Interviewer: The target is a GreA/GreB family elongation factor from Desulfovibrionaceae.

Target sequence: MNNAPAITITAQDAERLESLLDSLSPDAFPQLEVLERELERAIIVEPDKIPPTVVTMNSVVRFKLRPSGAVHRLKLVYPRHSAAEGETVSILAPVGSALLGLAEGDEITWPNASGGTLQLVVDHIEYQPERSGNFEL

Starting minibinder: GSEELSDEEFLRLAFRYLRRFRRALRLEGKTKENIAEAMRRVYEKTRNLYVLYFIAQFFLEDEEIYRTALEVWREAEREQQ

Structure prediction before any mutation:
Amino acid sequence: MNNAPAITITAQDAERLESLLDSLSPDAFPQLEVLERELERAIIVEPDKIPPTVVTMNSVVRFKLRPSGAVHRLKLVYPRHSAAEGETVSILAPVGSALLGLAEGDEITWPNASGGTLQLVVDHIEYQPERSGNFEL
Amino acid sequence: GSEELSDEEFLRLAFRYLRRFRRALRLEGKTKENIAEAMRRVYEKTRNLYVLYFIAQFFLEDEEIYRTALEVWREAEREQQ
């Protein structure tokens, strides 16, 4: 199913995501099992060791979706933080879960809820908390 | 009263209404008018701006649904002002 290399995530993000997912029932949403599997095989590093080109939680990412061609600039957030900080995408939404751990230039493809496929290309990470020294998010 | 939901309660509510929203579009058709009305029904039932915004994020790949859902979210946000 997934032949891509393991994603790299920070220890802080791994801990927070594990806590979030543990609070949900096992069938809460379709992407839950996929996200859990990605987290189980992820390479975990300390926040000050994450490459500056990798999407982390609270990163502001510019990316393109296909087939629509839409370009977005969105902050990857935990639930309920989205409305207060401008345009965001939740880690629990399909695009959000796909972004975590990708590097600039990476591409990923997955099935969407309507039966087709979604492709995502990371163009640029405009803000990464870890690159900016912000470890308190 | 306390209207603050736990993260778990919020997510159960949000995914419930995401399913209802998808079903409404499937049954009623995916016109701008139907999208907006379905989103307004979500707001009427939940009175929760975060649920509306959460739902919109699931449709980033469908520009008309995404933009229309955000329009309804902005309408609801103004109403709560």

All structures and binding outcomes here are computed, not measured.

The first variant combines Phe15Val and Leu60Pro. The binder's Phe15, in helix 1, touches target Phe29 and Leu92, and its loop residue Leu60 touches target His72, Leu74, Val89 and Val95. What is the predicted consequence?

Designer: Decline, and a large one. No reliable bound arrangement emerges. Both mutations probably remove hydrophobic contact, and proline also constrains the loop.

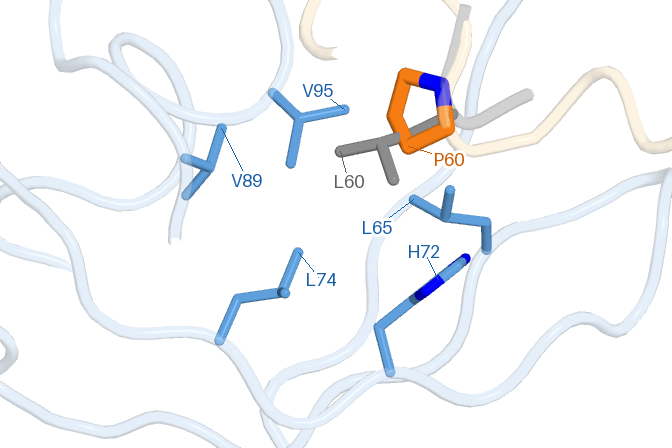
Leu60Pro overlaid on the earlier pose, with the old side chain gray, the new one orange, and target residues including His72, Leu74 and Val95 blue. These views use one predicted model apiece and draw its polar contacts as dashes; some don't hold up in repeat predictions, and the text doesn't count them.

Interviewer: Gln57, in helix 3, lies against target Val89 and Ser90 and hydrogen-bonds to the Ser90 backbone. Is binding lost with Gln57Thr plus Leu60Gly?

Designer: Yes, predicted binding falls sharply, and the binder's placement is uncertain. Glycine offers no side chain, and threonine may not reach that backbone.

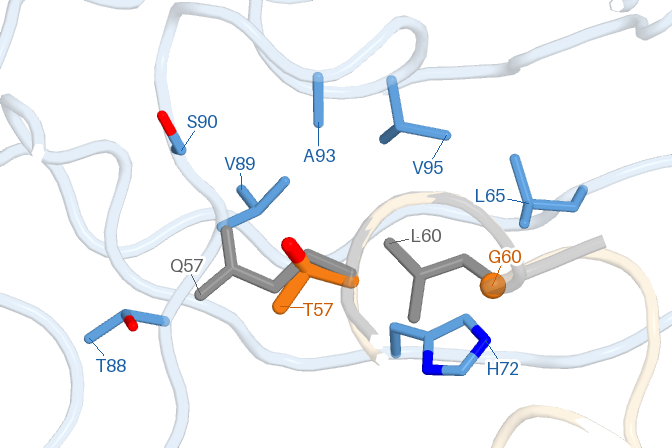
Gln57Thr and Leu60Gly overlaid on the earlier pose, near target His72, Val89 and Ser90.

Interviewer: Leu5's backbone hydrogen-bonds to target Arg80. Tyr53, in helix 3, touches target Ser82 and bonds to the Thr88 backbone. Which way does Leu5Ala with Tyr53Phe shift affinity?

Designer: Steeply downward, in the prediction, with no convincing complex. Losing the tyrosine hydroxyl is a plausible cause, though Leu5Ala may contribute.

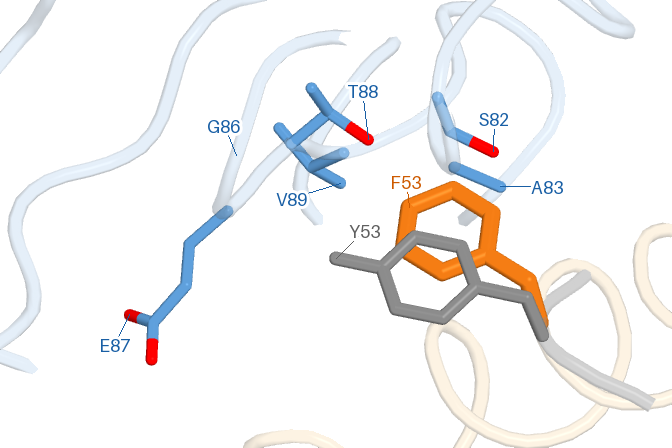
Tyr53Phe overlaid on the earlier pose, near target Ser82 and Thr88.

Interviewer: Phe54, in helix 3, rests on target Ser90 and Leu92. A verdict on the effect of Phe54Thr?

Designer: None, or close to it, is predicted. Threonine makes no lasting target contact, so the ring seems dispensable here. The mutation is not carried forward.

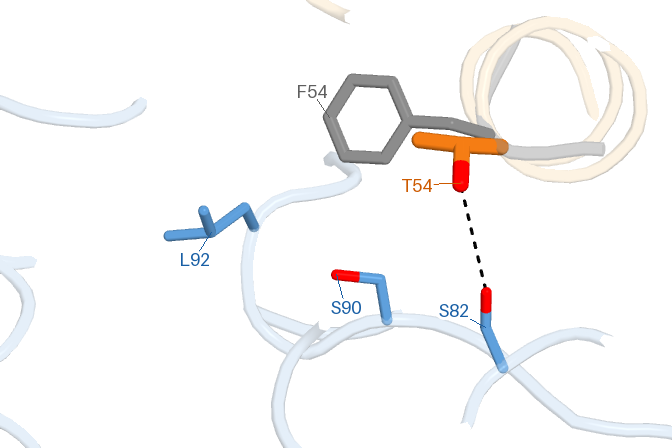
Phe54Thr beside target Ser82, Ser90 and Leu92.

Interviewer: Glu4, in helix 1, only grazes target Arg80. Is binding lost with Glu4Tyr?

Designer: Yes, modelled binding drops greatly, with no dependable placement. So faint a contact doesn't explain that, although the negative charge may matter.

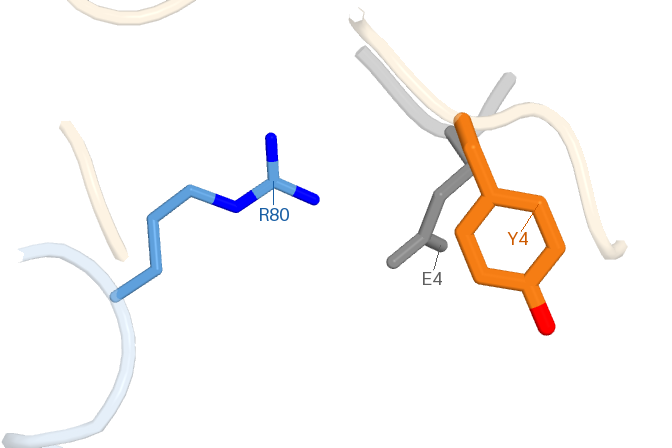
Glu4Tyr overlaid on the earlier pose, near target Arg80.

Interviewer: Leu60 sits against target His72, Leu74, Val89 and Val95. Predict the direction for Leu60Ile alone.

Designer: Downward; affinity likely plunges, and the complex is poorly defined. Isoleucine is just as hydrophobic but branches nearer the backbone, suggesting that shape matters here.

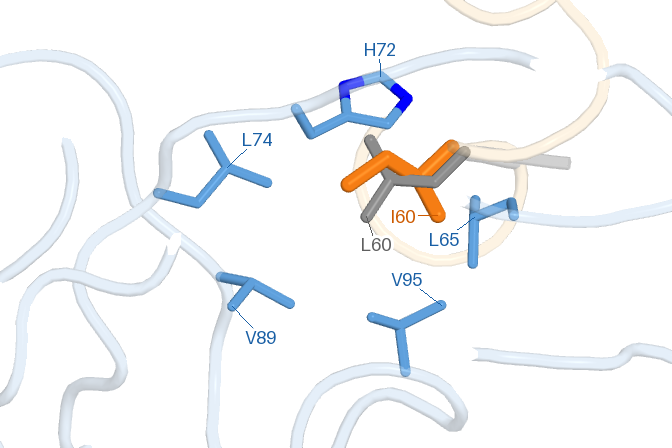
Leu60Ile overlaid on the earlier pose, near target His72, Leu74 and Val95.

Interviewer: Leu5Phe and Tyr53Trp change the residues that bond to target Arg80 and Thr88. Your prediction?

Designer: Decline, a severe one, with no trustworthy pose. Tryptophan is bulkier and, like phenylalanine, lacks the hydroxyl, but position 5 again changes too.

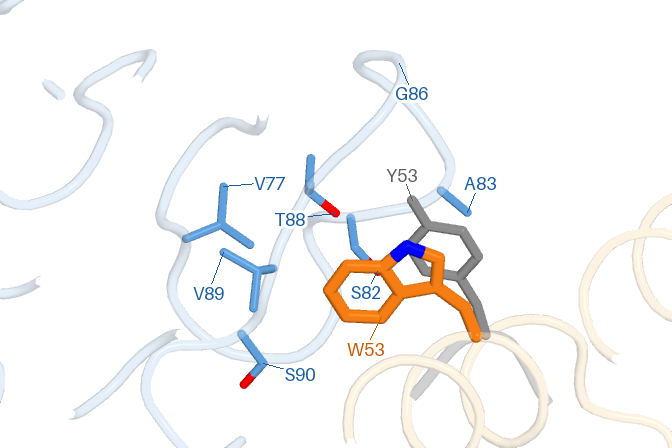
Tyr53Trp overlaid on the earlier pose, near target Ser82 and Thr88.

Interviewer: Is binding lost with Gln57Thr alone, replacing the glutamine that bonds to target Ser90?

Designer: Yes, a large loss is predicted, and no clear pose forms. The starting design may depend on glutamine's reach to that backbone.

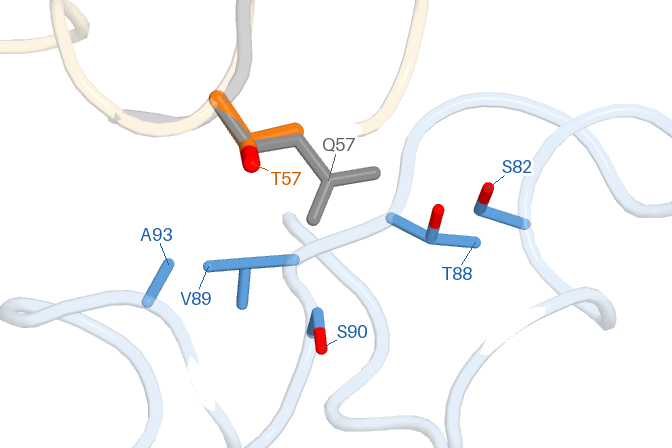
Gln57Thr overlaid on the earlier pose, near target Val89 and Ser90.

Interviewer: Where does affinity go with Leu60Gln, at the leucine facing target Leu74, Val89 and Val95?

Designer: Far downward, by prediction, with no settled placement. A polar amide probably suits this greasy patch poorly. The starting sequence remains the best design so far.

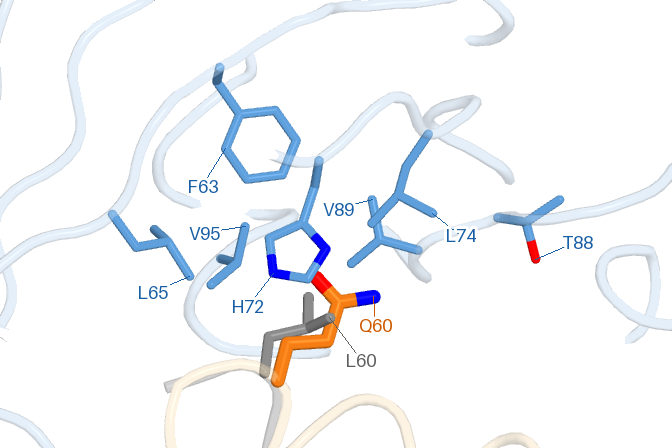
Leu60Gln overlaid on the earlier pose, near target Leu74, Val89 and Val95.

Interviewer: Phe58, in helix 3, contacts target Ala93 and Pro94. Sum up Phe58Tyr.

Designer: Improvement in predicted binding, so it is kept. Tyrosine retains those contacts, adds target Ala113 and hydrogen-bonds to target Gln31, which probably explains the gain. Elsewhere, binder Arg22 bonds to the Ala113 backbone, while binder Gln57 loses its hydrogen bond.

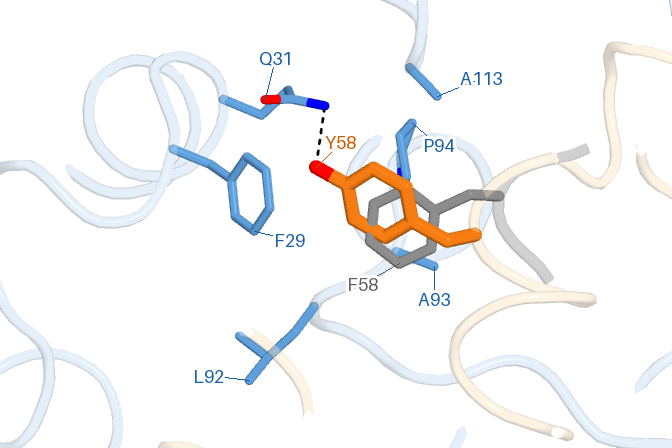
Phe58Tyr among target Gln31, Ala93, Pro94 and Ala113.

Interviewer: The binder's loop residue Asp62 just brushes target Ser114. Is binding lost with Asp62Gln?

Designer: Yes, predicted binding declines, so Asp62 stays. Glutamine hydrogen-bonds to Ser114, but binder Glu61 loses contact with target Asn112. The new bond apparently doesn't repay the change to the loop.

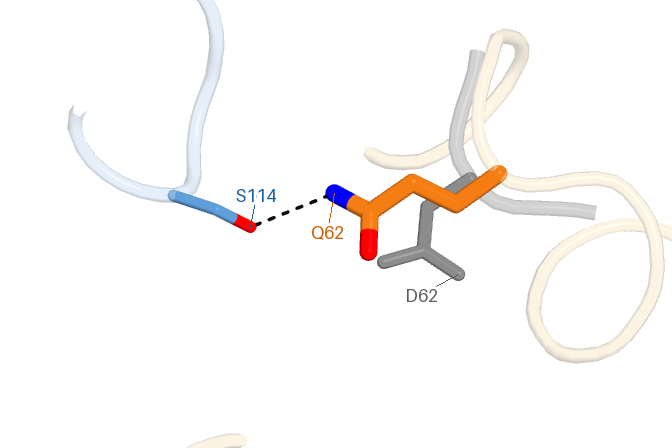
Asp62Gln beside target Ser114.

Interviewer: In the same loop, Glu61 touches target Asn112 and Leu118. Which direction for Glu61Asp?

Designer: Upward; affinity likely rises, and the mutation is kept. Aspartate hydrogen-bonds to Asn112 and still meets Leu118, while binder Gln57 regains its bond. The shorter side chain may position the carboxylate better.

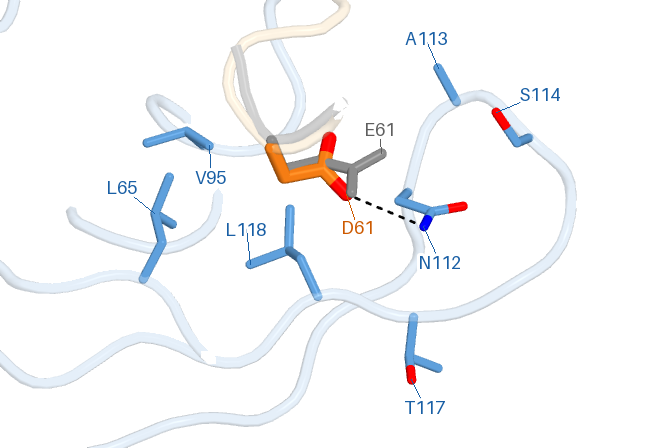
Glu61Asp beside target Asn112 and Leu118.

Interviewer: Glu3, in helix 1, has no stable target contact, and Gln57 engages target Val89 and Ser90. A verdict on Glu3Asp with Gln57Thr?

Designer: Improvement is predicted, and both carry forward. Asp3 has no steady partner and Thr57 only skims target Thr88, Val89 and Ala93, so contacts don't explain it. Gln57Thr alone hurt the starting design; perhaps Tyr58 and Asp61 now make its bond unnecessary, or Asp3 compensates.

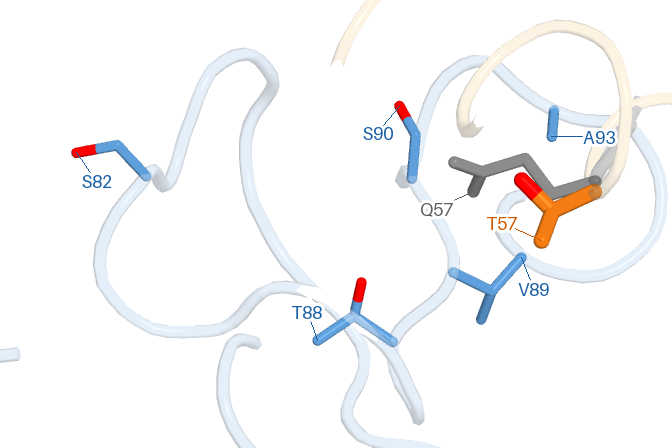
Gln57Thr near target Thr88, Val89, Ser90 and Ala93.

Interviewer: Lys45, in helix 2, has no regular target partner, while Tyr50, in helix 3, now touches target Ser82. Is binding lost with Lys45Glu plus Tyr50Gly?

Designer: No, it's predicted to be preserved, though neither is adopted. Glu45 finds no partner and Gly50 only grazes target His81 and Ala83, suggesting the ring contributes little.

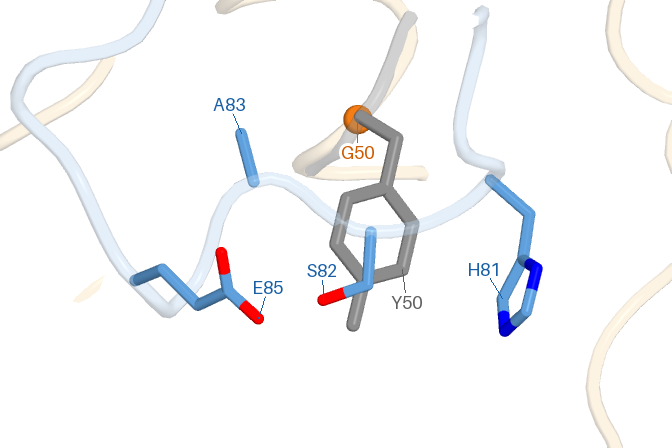
Tyr50Gly near target His81, Ser82 and Ala83.

Interviewer: Leu5's backbone bonds to target Arg80, and Phe15 lies against target Phe29 and Leu92. Predict the shift for Leu5Lys with Phe15His.

Designer: Upward; affinity is expected to rise, making this the best design so far. Lys5 has no steady contact, and His15 meets target Ala28. Binder Leu11 leaves target Leu24 and Leu92, while binder Ser6 touches target His81 and binder Asp7 hydrogen-bonds to it. Those polar contacts may be responsible, but neither mutation can be credited alone.

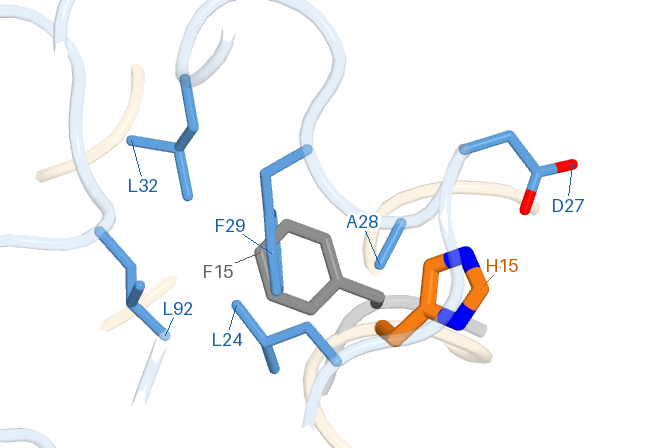
Phe15His near target Ala28, Phe29 and Leu92.

Interviewer: Arg22, in helix 1, bonds to the target's Ala113 backbone, and Tyr50 now touches target His81, Ser82 and Ala83. Describe Arg22Leu with Tyr50Leu.

Designer: Decline, as modelled, so neither is kept. Leu22 loses the bond, and Leu50 meets target Arg80 and Ser82. Binder Asp7 trades its His81 bonds for a salt bridge with Arg80. The lost hydrogen bonds may outweigh that gain.

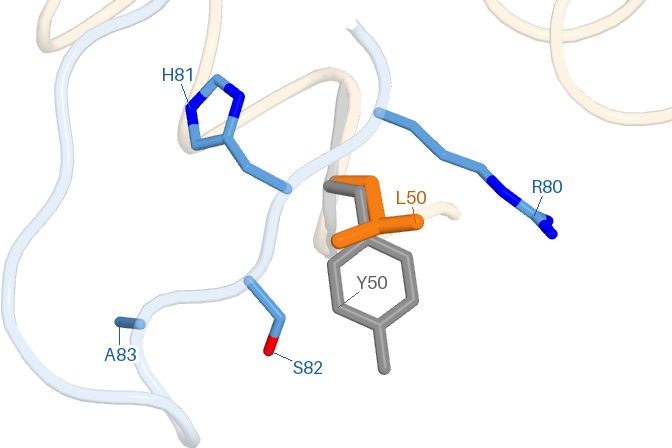
Tyr50Leu near target Arg80, His81 and Ser82.

Interviewer: Leu11, in helix 1, now rests on target Pro79. Is binding lost with Leu11Gln?

Designer: No, computed binding is about the same, and Leu11 stays. Glutamine also touches Pro79, and binder His15 gains target Phe29, so this position apparently needn't be hydrophobic.

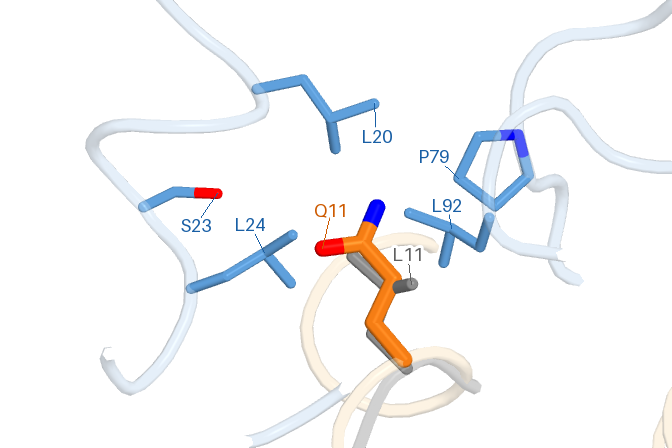
Leu11Gln near target Leu24, Pro79 and Leu92.

Interviewer: Tyr58 contacts target Phe29, Ala93, Pro94 and Ala113 and bonds to Gln31. Which way does Tyr58Gln move affinity?

Designer: Downward; a large drop is predicted, so tyrosine stays. Glutamine scarcely reaches Ala93, Pro94 and Ala113, and the binder shifts, losing its bonds to target His81. A flexible amide probably cannot replace the ring's broad surface.

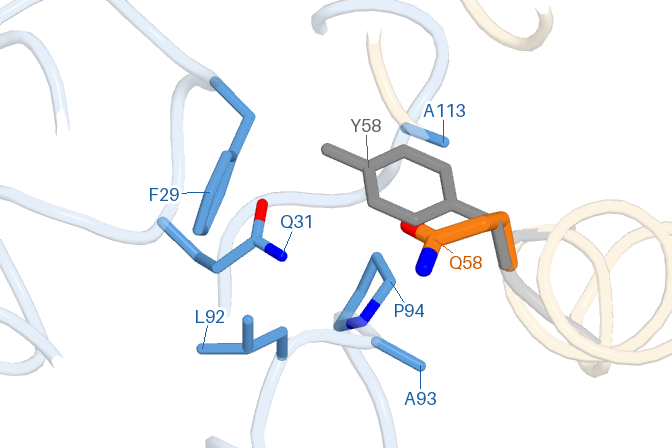
Tyr58Gln among target Phe29, Gln31, Ala93, Pro94 and Ala113.

Interviewer: Leu11 touches target Pro79, and Tyr50 touches target His81, Ser82 and Ala83. A verdict on Leu11Ala with Tyr50Gly?

Designer: Improvement, by prediction, and both are kept. Ala11 only brushes target Leu24, Phe29 and Leu92, as Gly50 does Ser82 and Ala83. Binder Ser6 and Asp7 leave His81; Ser6 now touches target Arg80, and binder Asp3 forms a salt bridge with it. Smaller side chains may let helix 1 settle there, though neither mutation is tested alone.

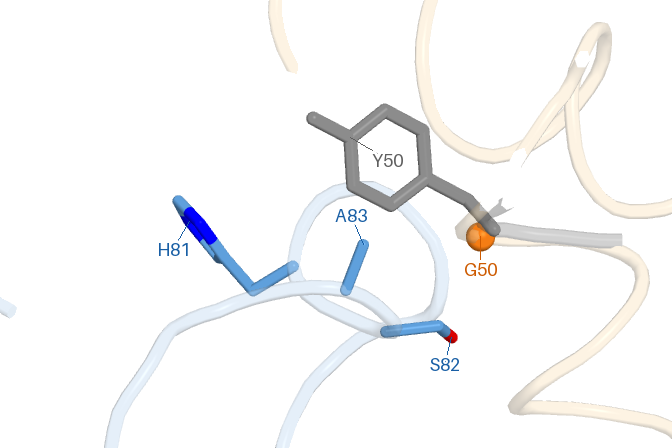
Tyr50Gly beside target His81, Ser82 and Ala83.

Interviewer: Which design is best overall?

Designer: That last variant, with a confidently modelled interface and far better predicted binding than the start. It carries Glu3Asp, Leu5Lys, Leu11Ala, Phe15His, Tyr50Gly, Gln57Thr, Phe58Tyr and Glu61Asp.

Final sequence: GSDEKSDEEFARLAHRYLRRFRRALRLEGKTKENIAEAMRRVYEKTRNLGVLYFIATYFLDDEEIYRTALEVWREAEREQQ

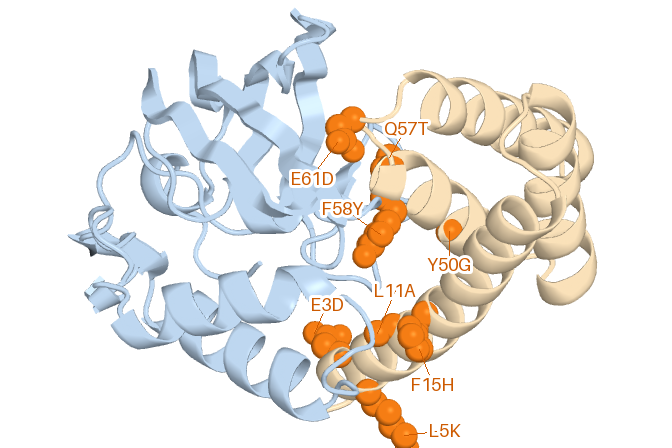
The final complex, with the target pale blue, the binder pale orange and side chains that differ from the start as orange spheres.

Interviewer: What does this target want from a binder?

Designer: The predictions favor tyrosine at binder position 58, with its ring against target Phe29, Ala93 and Pro94 and a hydrogen bond to Gln31. They favor leucine at 60, finally lying against target Phe63, Leu65, His72 and Val95, and aspartate at 61, bonding to target Asn112.

Less directly, they support binder Tyr53 and Arg22 as partners for the target's backbone, acidic residues at 3 and 7 facing target Arg80, histidine at 15 beside target Ala28, and small residues at 11 and 50 together.

They argue against proline, glycine, isoleucine or glutamine at 60, glutamine at 58 or 62, and tyrosine at 4. Shortening Gln57 is favored only alongside other changes, so a mutation's predicted effect needs rechecking as the interface around it changes.